# Mutating an antibody Fv against a bacterial DUF5678 domain-containing protein

Target, a DUF5678 domain-containing protein: MKSVRMAKDPNHACFTKHLQKLVKTHGGKWVVIAGGSLIGVASEGELKKLTALARKRHPKDIPLIAPIPRKEDVECIL

Starting Fv: VH: DVQLKQSGSSLVQPSQSLSVTCTVSGFSLTEYFVHWVRQSPGKGLEWLGVILSDGFTDYNAAFISRLSITKDNSKSQVFFKMNSLQARDTAIYYCARADFDDDDTEIFDYWGQGTSVTVSS VL: DIQVTQTPSSLSASLGGKVTITCKTSQDIYNKVAWYQHKPGKGPRLLIHYTSNLQPGIPSRFSGSGSGRDYSFSISNLEPEDIATYYCLQDYSYETFGGGTKLEIK

The two are predicted to dock like this:
Amino acid sequence: MKSVRMAKDPNHACFTKHLQKLVKTHGGKWVVIAGGSLIGVASEGELKKLTALARKRHPKDIPLIAPIPRKEDVECIL
Amino acid sequence: DVQLKQSGSSLVQPSQSLSVTCTVSGFSLTEYFVHWVRQSPGKGLEWLGVILSDGFTDYNAAFISRLSITKDNSKSQVFFKMNSLQARDTAIYYCARADFDDDDTEIFDYWGQGTSVTVSS
Amino acid sequence: DIQVTQTPSSLSASLGGKVTITCKTSQDIYNKVAWYQHKPGKGPRLLIHYTSNLQPGIPSRFSGSGSGRDYSFSISNLEPEDIATYYCLQDYSYETFGGGTKLEIK
Repeated sequence: MKSVRMAKDPNHACFTKHLQKLVKTHGGKWVVIAGGSLIGVASEGELKKLTALARKRHPKDIPLIAPIPRKEDVECIL
Repeated sequence: DVQLKQSGSSLVQPSQSLSVTCTVSGFSLTEYFVHWVRQSPGKGLEWLGVILSDGFTDYNAAFISRLSITKDNSKSQVFFKMNSLQARDTAIYYCARADFDDDDTEIFDYWGQGTSVTVSS
Repeated sequence: DIQVTQTPSSLSASLGGKVTITCKTSQDIYNKVAWYQHKPGKGPRLLIHYTSNLQPGIPSRFSGSGSGRDYSFSISNLEPEDIATYYCLQDYSYETFGGGTKLEIK
């Protein structure tokens, strides 16, 4: 049975769902997630603006703000 | 000097698409958000959507099914496309730069000159 | 969705006089209101943000006040250049403009 699995934190579930793609395309940047949705990606210098927008889009939520690992930092060197 | 310059006026047949180009100067599209707003005779100003510094978009729910905002950072251009126009879509369409004040309030500090769009009835 | 009711829809006033425009919102917006001036042939011009903060270069005869769901905008010492349509914008949750107030000077 595919159960309806409720993540305790929808923002963390969104991050986990998109992590592999984010590492591929936006490694070294920051992701902002609010309301269970990916709001955007920013360099550290632009992160404050993106966070302010996320709060405006979801005023009653606490945004998840996380660094996106670079591909080389995630993949082991053989 | 911050400037936003829009492509010129359009006469559009019903069910056709509108395309507007907003060419910016004096700032980088990688550092600022660009919003689209229209002014219609019946509704005044109405927010349509935004494209973020990173290229992510968000749209007014009433328009999301027929609106697409894209950009080319190297050409300093933002592209607005809206499909399936009807007479109620007759309006002046604006692009605007967003900034944030110290209270994290988003303000639209510079606007394009507007693109007048008439949809024949 | 936050609904914004702007009143009045039109005003006529004398030079040197004072006018007041009101915006009411369907929920608390925590002072996240801005006021824009719009003249034909130009993009809107931001006058006031965060209820009462004047933009640089805007004369102090423009003012804003309010809290909660009730916000006001006033122009004193009216001048001919003030002929325009004025809009409030709530900026707490997405963006919702008021219906606008067309100001004429008689």

The site combined a lysine- and arginine-rich stretch from Lys48 to Arg57, largely helical, with strand residues Lys29 and Leu38 to Ala42, and loop residues Glu46 and Pro59. H: and L: mark the binder's heavy and light chains, numbered sequentially; unprefixed residues are the target's. All structures were predicted, and every binding outcome was computed from them, not measured.

## Round 1: H: aspartate 54 to glutamate, L: tyrosine 92 to serine

H:Asp54 lay against Gly40 and Val41, hydrogen-bonding to the latter's backbone, while L:Tyr92 touched Pro59. The pair gave a predicted gain and entered the working design. H:Glu54 traded that hydrogen bond for a salt bridge to Lys29, plausibly through its longer reach, and L:Ser92 only grazed Lys56. Neither mutation was tested alone.

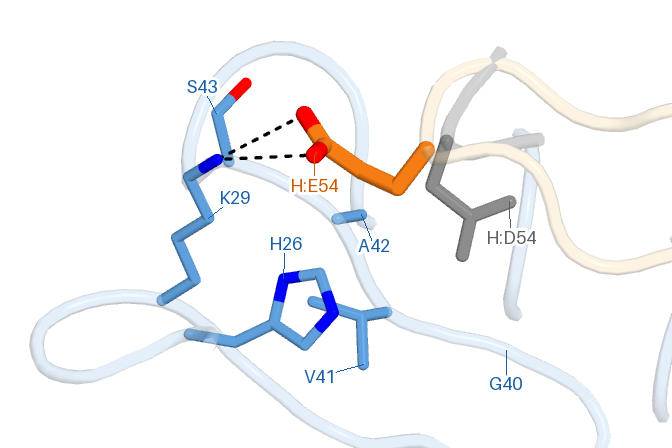
H: aspartate 54 to glutamate near Lys29 and Val41, with the old side chain gray, the new orange and target residues blue. In every panel, a dashed line is a polar contact in that particular model; only those that persist from model to model count as bonds in the text.

## Round 2: H: phenylalanine 33 to glycine, H: phenylalanine 56 to tyrosine

H:Phe33 rested on Lys49 and Leu53, and H:Phe56 on Leu38, Gly40 and Val41. Predicted affinity fell sharply. H:Gly33 made no lasting contact, H:Tyr56 moved to Ser37, Ile39, Arg57 and His58, and the shifted binder lost its Lys29 bridge. The missing ring or the added hydroxyl could have unseated it.

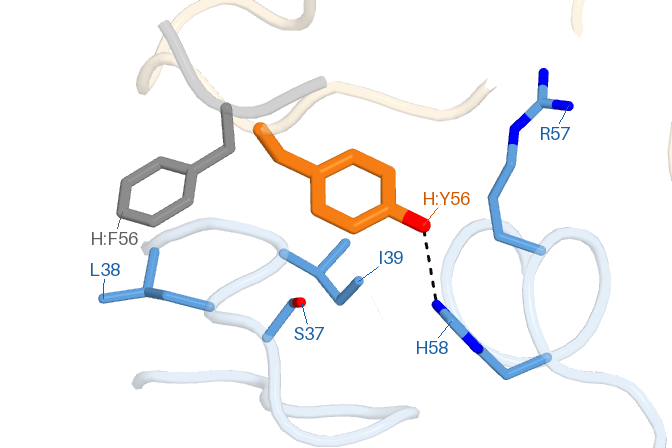
H: phenylalanine 56 to tyrosine near Ile39, Arg57 and His58, with the old binder overlaid on the new pose.

## Round 3: H: tyrosine 32 to glutamine

H:Tyr32 just brushed Lys49. The variant ranked about level and was not kept. H:Gln32 hydrogen-bonded to Lys49, but such bonds often do little more than replace ones to water.

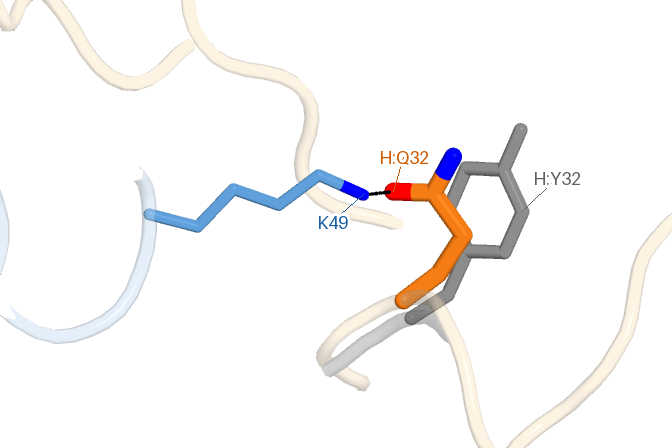
H: tyrosine 32 to glutamine beside Lys49.

## Round 4: H: glutamate 31 to glutamine

H:Glu31 made a backbone hydrogen bond to Lys49. Predicted affinity hardly moved, and the glutamate stayed. H:Gln31 made the same bond, which presumably had no need of a charged side chain.

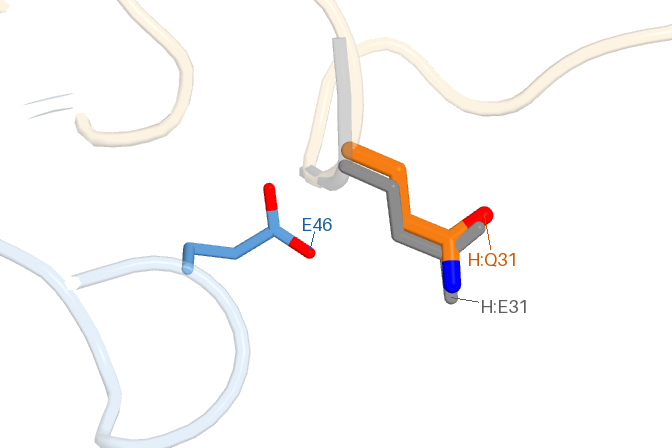
H: glutamate 31 to glutamine beside Glu46.

## Round 5: L: tyrosine 94 to glutamine

L:Tyr94 leaned on Arg57. The mutation was computed to be neutral and was left behind. L:Gln94 only skimmed Lys56 and Arg57, suggesting that the ring's packing was dispensable.

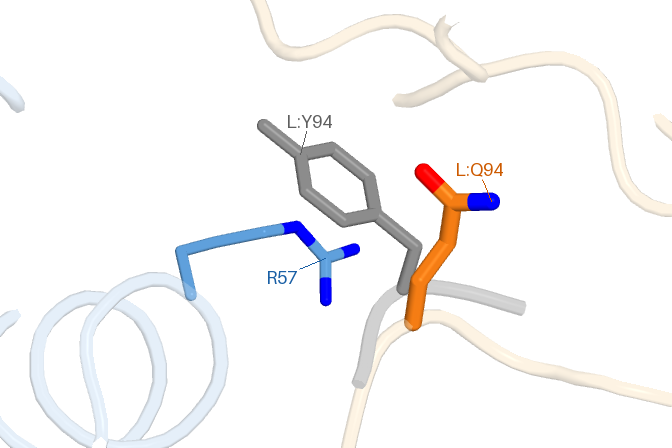
L: tyrosine 94 to glutamine beside Arg57.

## Round 6: H: phenylalanine 100 to isoleucine, L: serine 93 to tyrosine

H:Phe100 covered Lys49 and Ala52, whereas L:Ser93 now scarcely reached Lys56. This variant ranked better and became the working design. H:Ile100 kept the same partners, and L:Tyr93 settled against Arg57 and Pro59. Aromatic rings suit both arginine and proline surfaces, though this round could not apportion the credit.

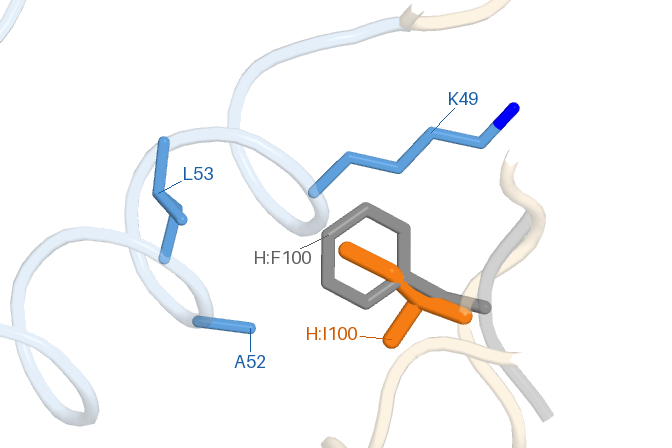
H: phenylalanine 100 to isoleucine near Lys49, Ala52 and Leu53.

## Round 7: L: serine 92 to aspartate

L:Ser92 made only glancing contact with Lys56. A predicted loss followed. L:Asp92 formed no salt bridge, and neighboring L:Asp91 stopped packing against Lys56. The adjacent acids may have repelled each other.

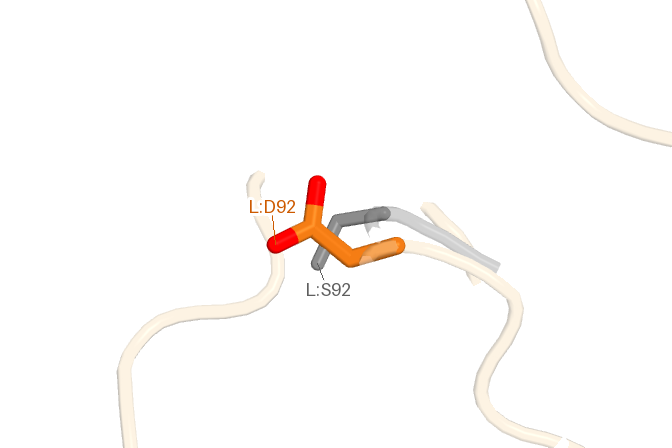
L: serine 92 to aspartate, with no target residue near enough to draw.

## Round 8: H: phenylalanine 56 to serine

H:Phe56 covered the strand at Leu38, Gly40 and Val41. Its replacement was computed to be strongly unfavorable, and the binder could not be placed reliably. Glycine leaves a strand surface open for a flat ring, and serine was probably too small and polar to cover it.

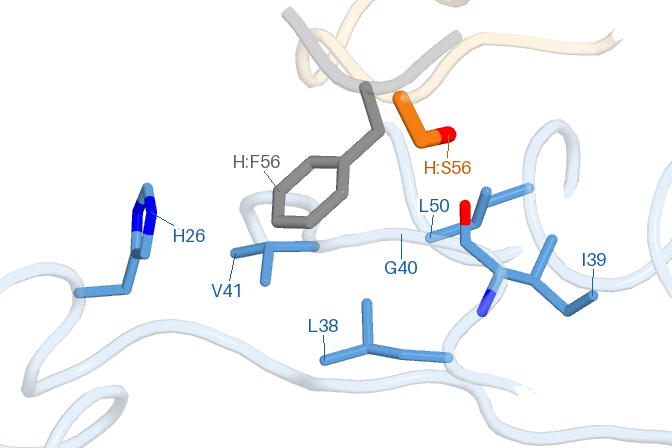
H: phenylalanine 56 to serine near Leu38, Gly40 and Val41, overlaid on the earlier pose.

## Round 9: H: aspartate 99 to tryptophan, H: glutamate 106 to lysine

H:Asp99 formed a salt bridge with Lys49, and H:Glu106 one with Lys56. The variant ranked far worse, with no dependable pose. Removing both bridges while adding bulk and positive charge likely clashed with this basic helix.

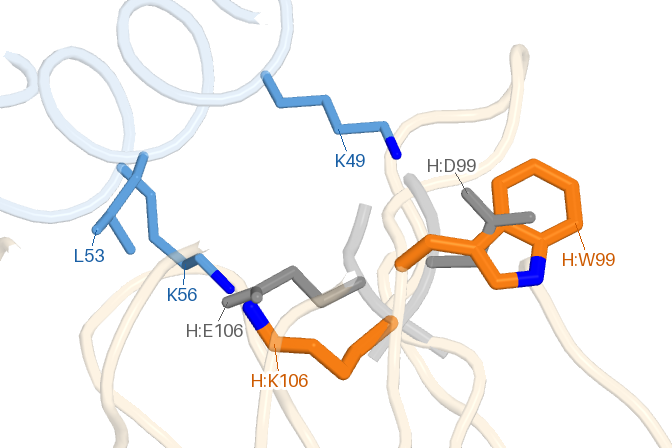
H: aspartate 99 to tryptophan and H: glutamate 106 to lysine near Lys49, Leu53 and Lys56, overlaid on the earlier pose.

## Round 10: H: aspartate 104 to lysine, L: tyrosine 94 to lysine

H:Asp104 sat against Ala52, and L:Tyr94 against Arg57. Predicted affinity fell. The new lysines merely grazed Lys56 and Arg57, respectively. Despite fresh packing elsewhere, L:Tyr93 left Pro59 and H:Glu31 lost its bond to Lys49. Repulsion between like charges was a plausible cause.

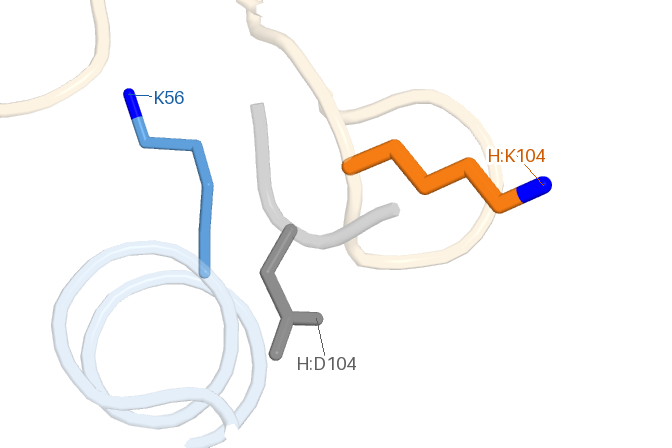
H: aspartate 104 to lysine beside Lys56, with the old binder overlaid on the new pose.

## Round 11: H: serine 53 to threonine, L: tyrosine 94 to leucine

H:Ser53 lightly touched Glu46, and L:Tyr94 lay on Arg57. Together the mutations brought a large predicted loss. The binding mode became uncertain, leaving no contacts to explain why.

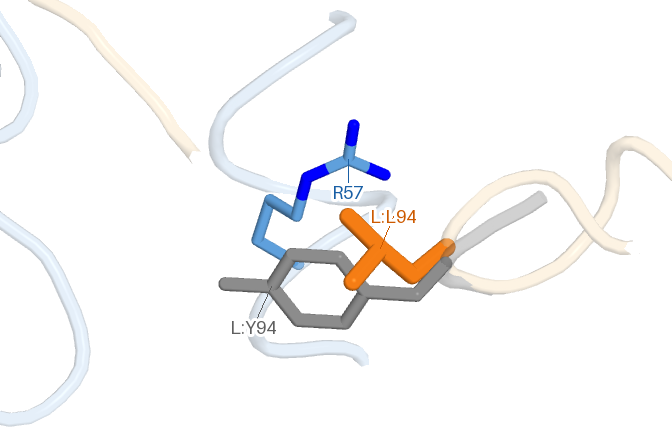
L: tyrosine 94 to leucine beside Arg57, overlaid on the earlier pose.

## Round 12: H: serine 53 to threonine, L: aspartate 91 to arginine

H:Ser53 bordered Glu46, while L:Asp91 packed against Lys56 and formed a salt bridge with it. Predicted affinity dropped steeply, and no trustworthy pose emerged. Arginine would have turned that attraction into repulsion, although the shared threonine remained a suspect.

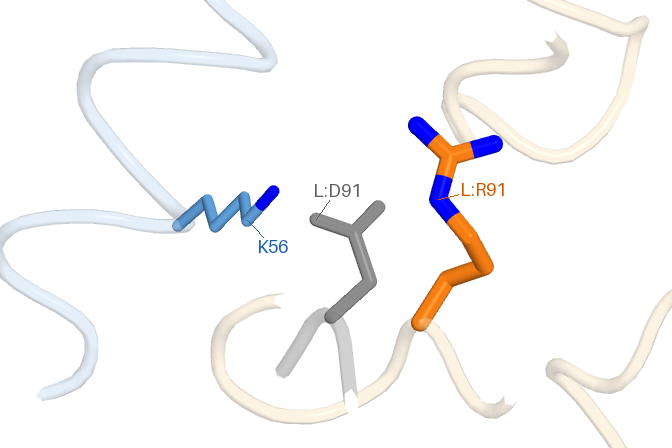
L: aspartate 91 to arginine beside Lys56.

## Round 13: H: serine 53 to threonine

This time H:Ser53, on the fringe of Glu46, changed alone. The mutation was computed to be favorable and joined the working design. H:Thr53 only brushed Val41, Ala42 and Glu46, so contacts explained little; its branched side chain may have steadied the loop. The preceding two losses therefore pointed to L:Leu94 and L:Arg91, at least alongside this threonine.

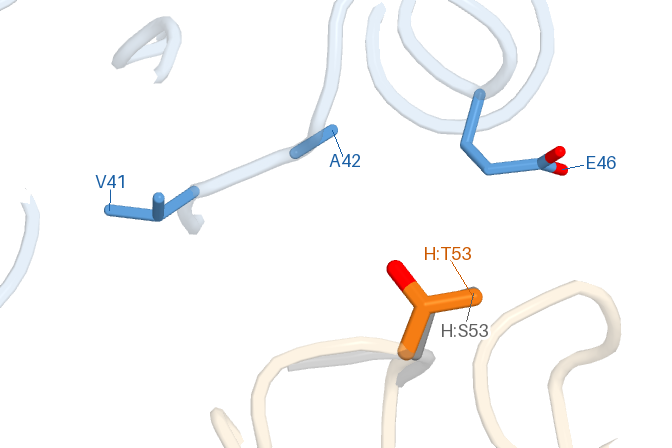
H: serine 53 to threonine near Val41, Ala42 and Glu46.

## Round 14: L: tyrosine 93 to serine

L:Tyr93 spanned Arg57 and Pro59. Restoring the serine ranked worse. L:Ser93 hardly reached Lys56, and new contacts from H:Ile100 to Leu53 and H:Asp102 to Lys48 did not compensate. This supported a real contribution from the tyrosine in round 6.

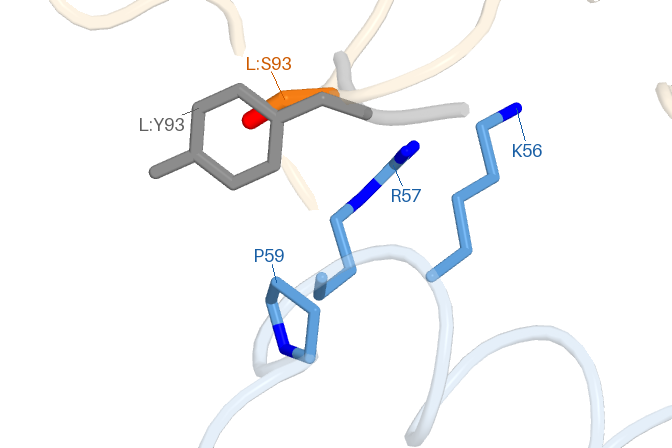
L: tyrosine 93 to serine near Lys56, Arg57 and Pro59.

## Round 15: H: tyrosine 32 to phenylalanine, H: glutamate 54 to arginine

H:Tyr32 grazed Lys49, and H:Glu54 touched Val41 and bridged to Lys29. The predicted loss was large, and the pose unresolved. Arginine facing Lys29 seemed the likelier cause, since H:Tyr32 had tolerated glutamine, but neither mutation was isolated.

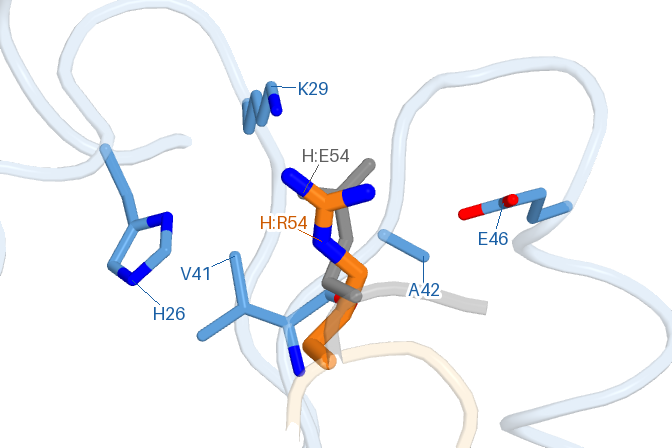
H: glutamate 54 to arginine near His26, Lys29 and Val41.

## Round 16: H: tyrosine 32 to glycine, L: tyrosine 94 to phenylalanine

H:Tyr32 lay at the edge of Lys49, and L:Tyr94 against Arg57. This pair ranked much worse and yielded no credible placement. Both positions had accepted glutamine, so lost ring contacts were a poor explanation. Glycine may have loosened its loop, or position 94 may have needed a hydrogen-bonding group.

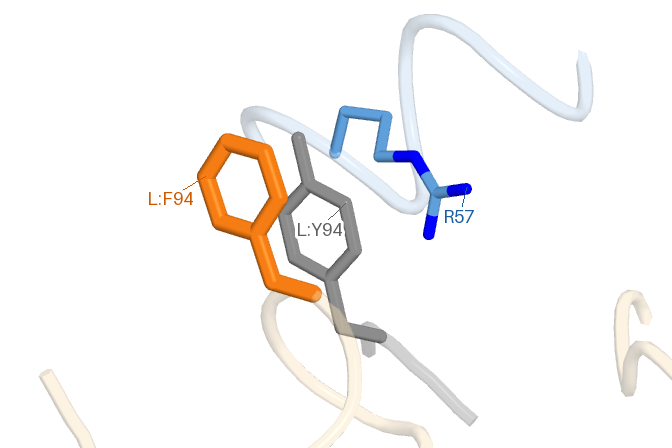
L: tyrosine 94 to phenylalanine beside Arg57.

## Round 17: H: glutamate 31 to serine, H: glutamate 54 to threonine

H:Glu31 pressed against the like-charged Glu46 and bonded to Lys49 through backbone, while H:Glu54 paired with Lys29. Predicted affinity fell a long way, and the pose was unreliable. With the charge on H:Glu31 apparently expendable, losing the Lys29 bridge was a reasonable but unproven explanation.

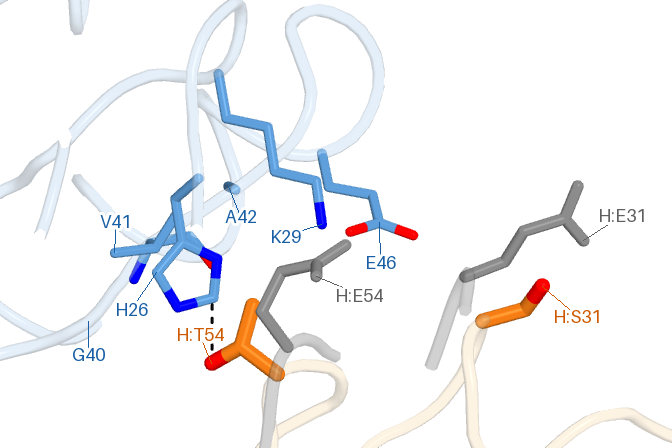
H: glutamate 31 to serine and H: glutamate 54 to threonine near Lys29, Val41 and Glu46.

## Round 18: H: phenylalanine 56 to asparagine, H: glutamate 106 to alanine

H:Phe56 lay across Leu38, Gly40 and Val41, and H:Glu106 bridged to Lys56. The combination was computed to be highly unfavorable. H:Asn56 retained only Gly40, H:Ala106 had no stable partner, and H:Asp104 lost a salt bridge to Arg55. Both nonpolar cover and charge pairing had diminished, and either could have mattered.

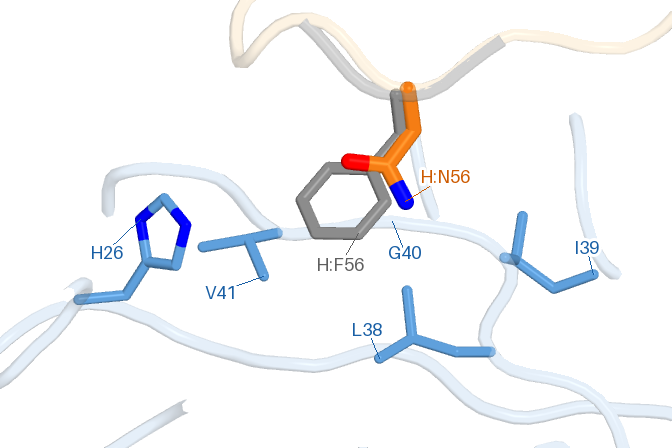
H: phenylalanine 56 to asparagine near Leu38, Gly40 and Val41.

## What the target wants from a binder

The best design came from round 13 and carried H:Thr53, H:Glu54, H:Ile100, L:Ser92 and L:Tyr93. It ranked far better than the start, with a confidently predicted interface.

Final Fv: VH: DVQLKQSGSSLVQPSQSLSVTCTVSGFSLTEYFVHWVRQSPGKGLEWLGVILTEGFTDYNAAFISRLSITKDNSKSQVFFKMNSLQARDTAIYYCARADIDDDDTEIFDYWGQGTSVTVSS VL: DIQVTQTPSSLSASLGGKVTITCKTSQDIYNKVAWYQHKPGKGPRLLIHYTSNLQPGIPSRFSGSGSGRDYSFSISNLEPEDIATYYCLQDSYYETFGGGTKLEIK

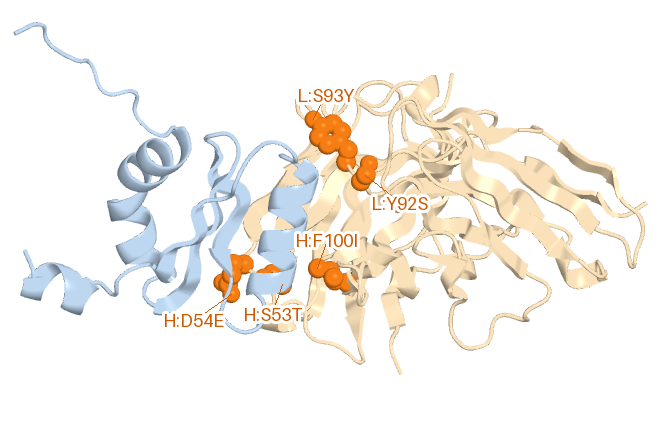
The final complex, with the target pale blue, the binder pale orange and side chains that differ from the start as orange spheres.

The predictions favored acids placed to reach particular basic residues: H:Glu54 for Lys29, H:Asp104 for Arg55, H:Glu106 and L:Asp91 for Lys56, H:Asp58 for Arg57, and L:Glu95 for both Lys56 and Arg57.

They also favored a phenylalanine at H:56 over the Leu38 to Val41 strand and a tyrosine at L:93 on Arg57 and Pro59, both supported by single mutations, as was threonine at H:53. Nonpolar H:Phe33, H:Leu52 and H:Ile100 covered Lys49 and Leu53 between them, though their individual worth was untested.

The predictions argued against shrinking those rings, adding an unpaired acid at L:92, or introducing lysine or arginine opposite this basic surface, although the last was only tried in paired mutations. Glutamine was tolerated without benefit at H:31, H:32 and L:94, but variants with a purely nonpolar L:94 ranked far worse.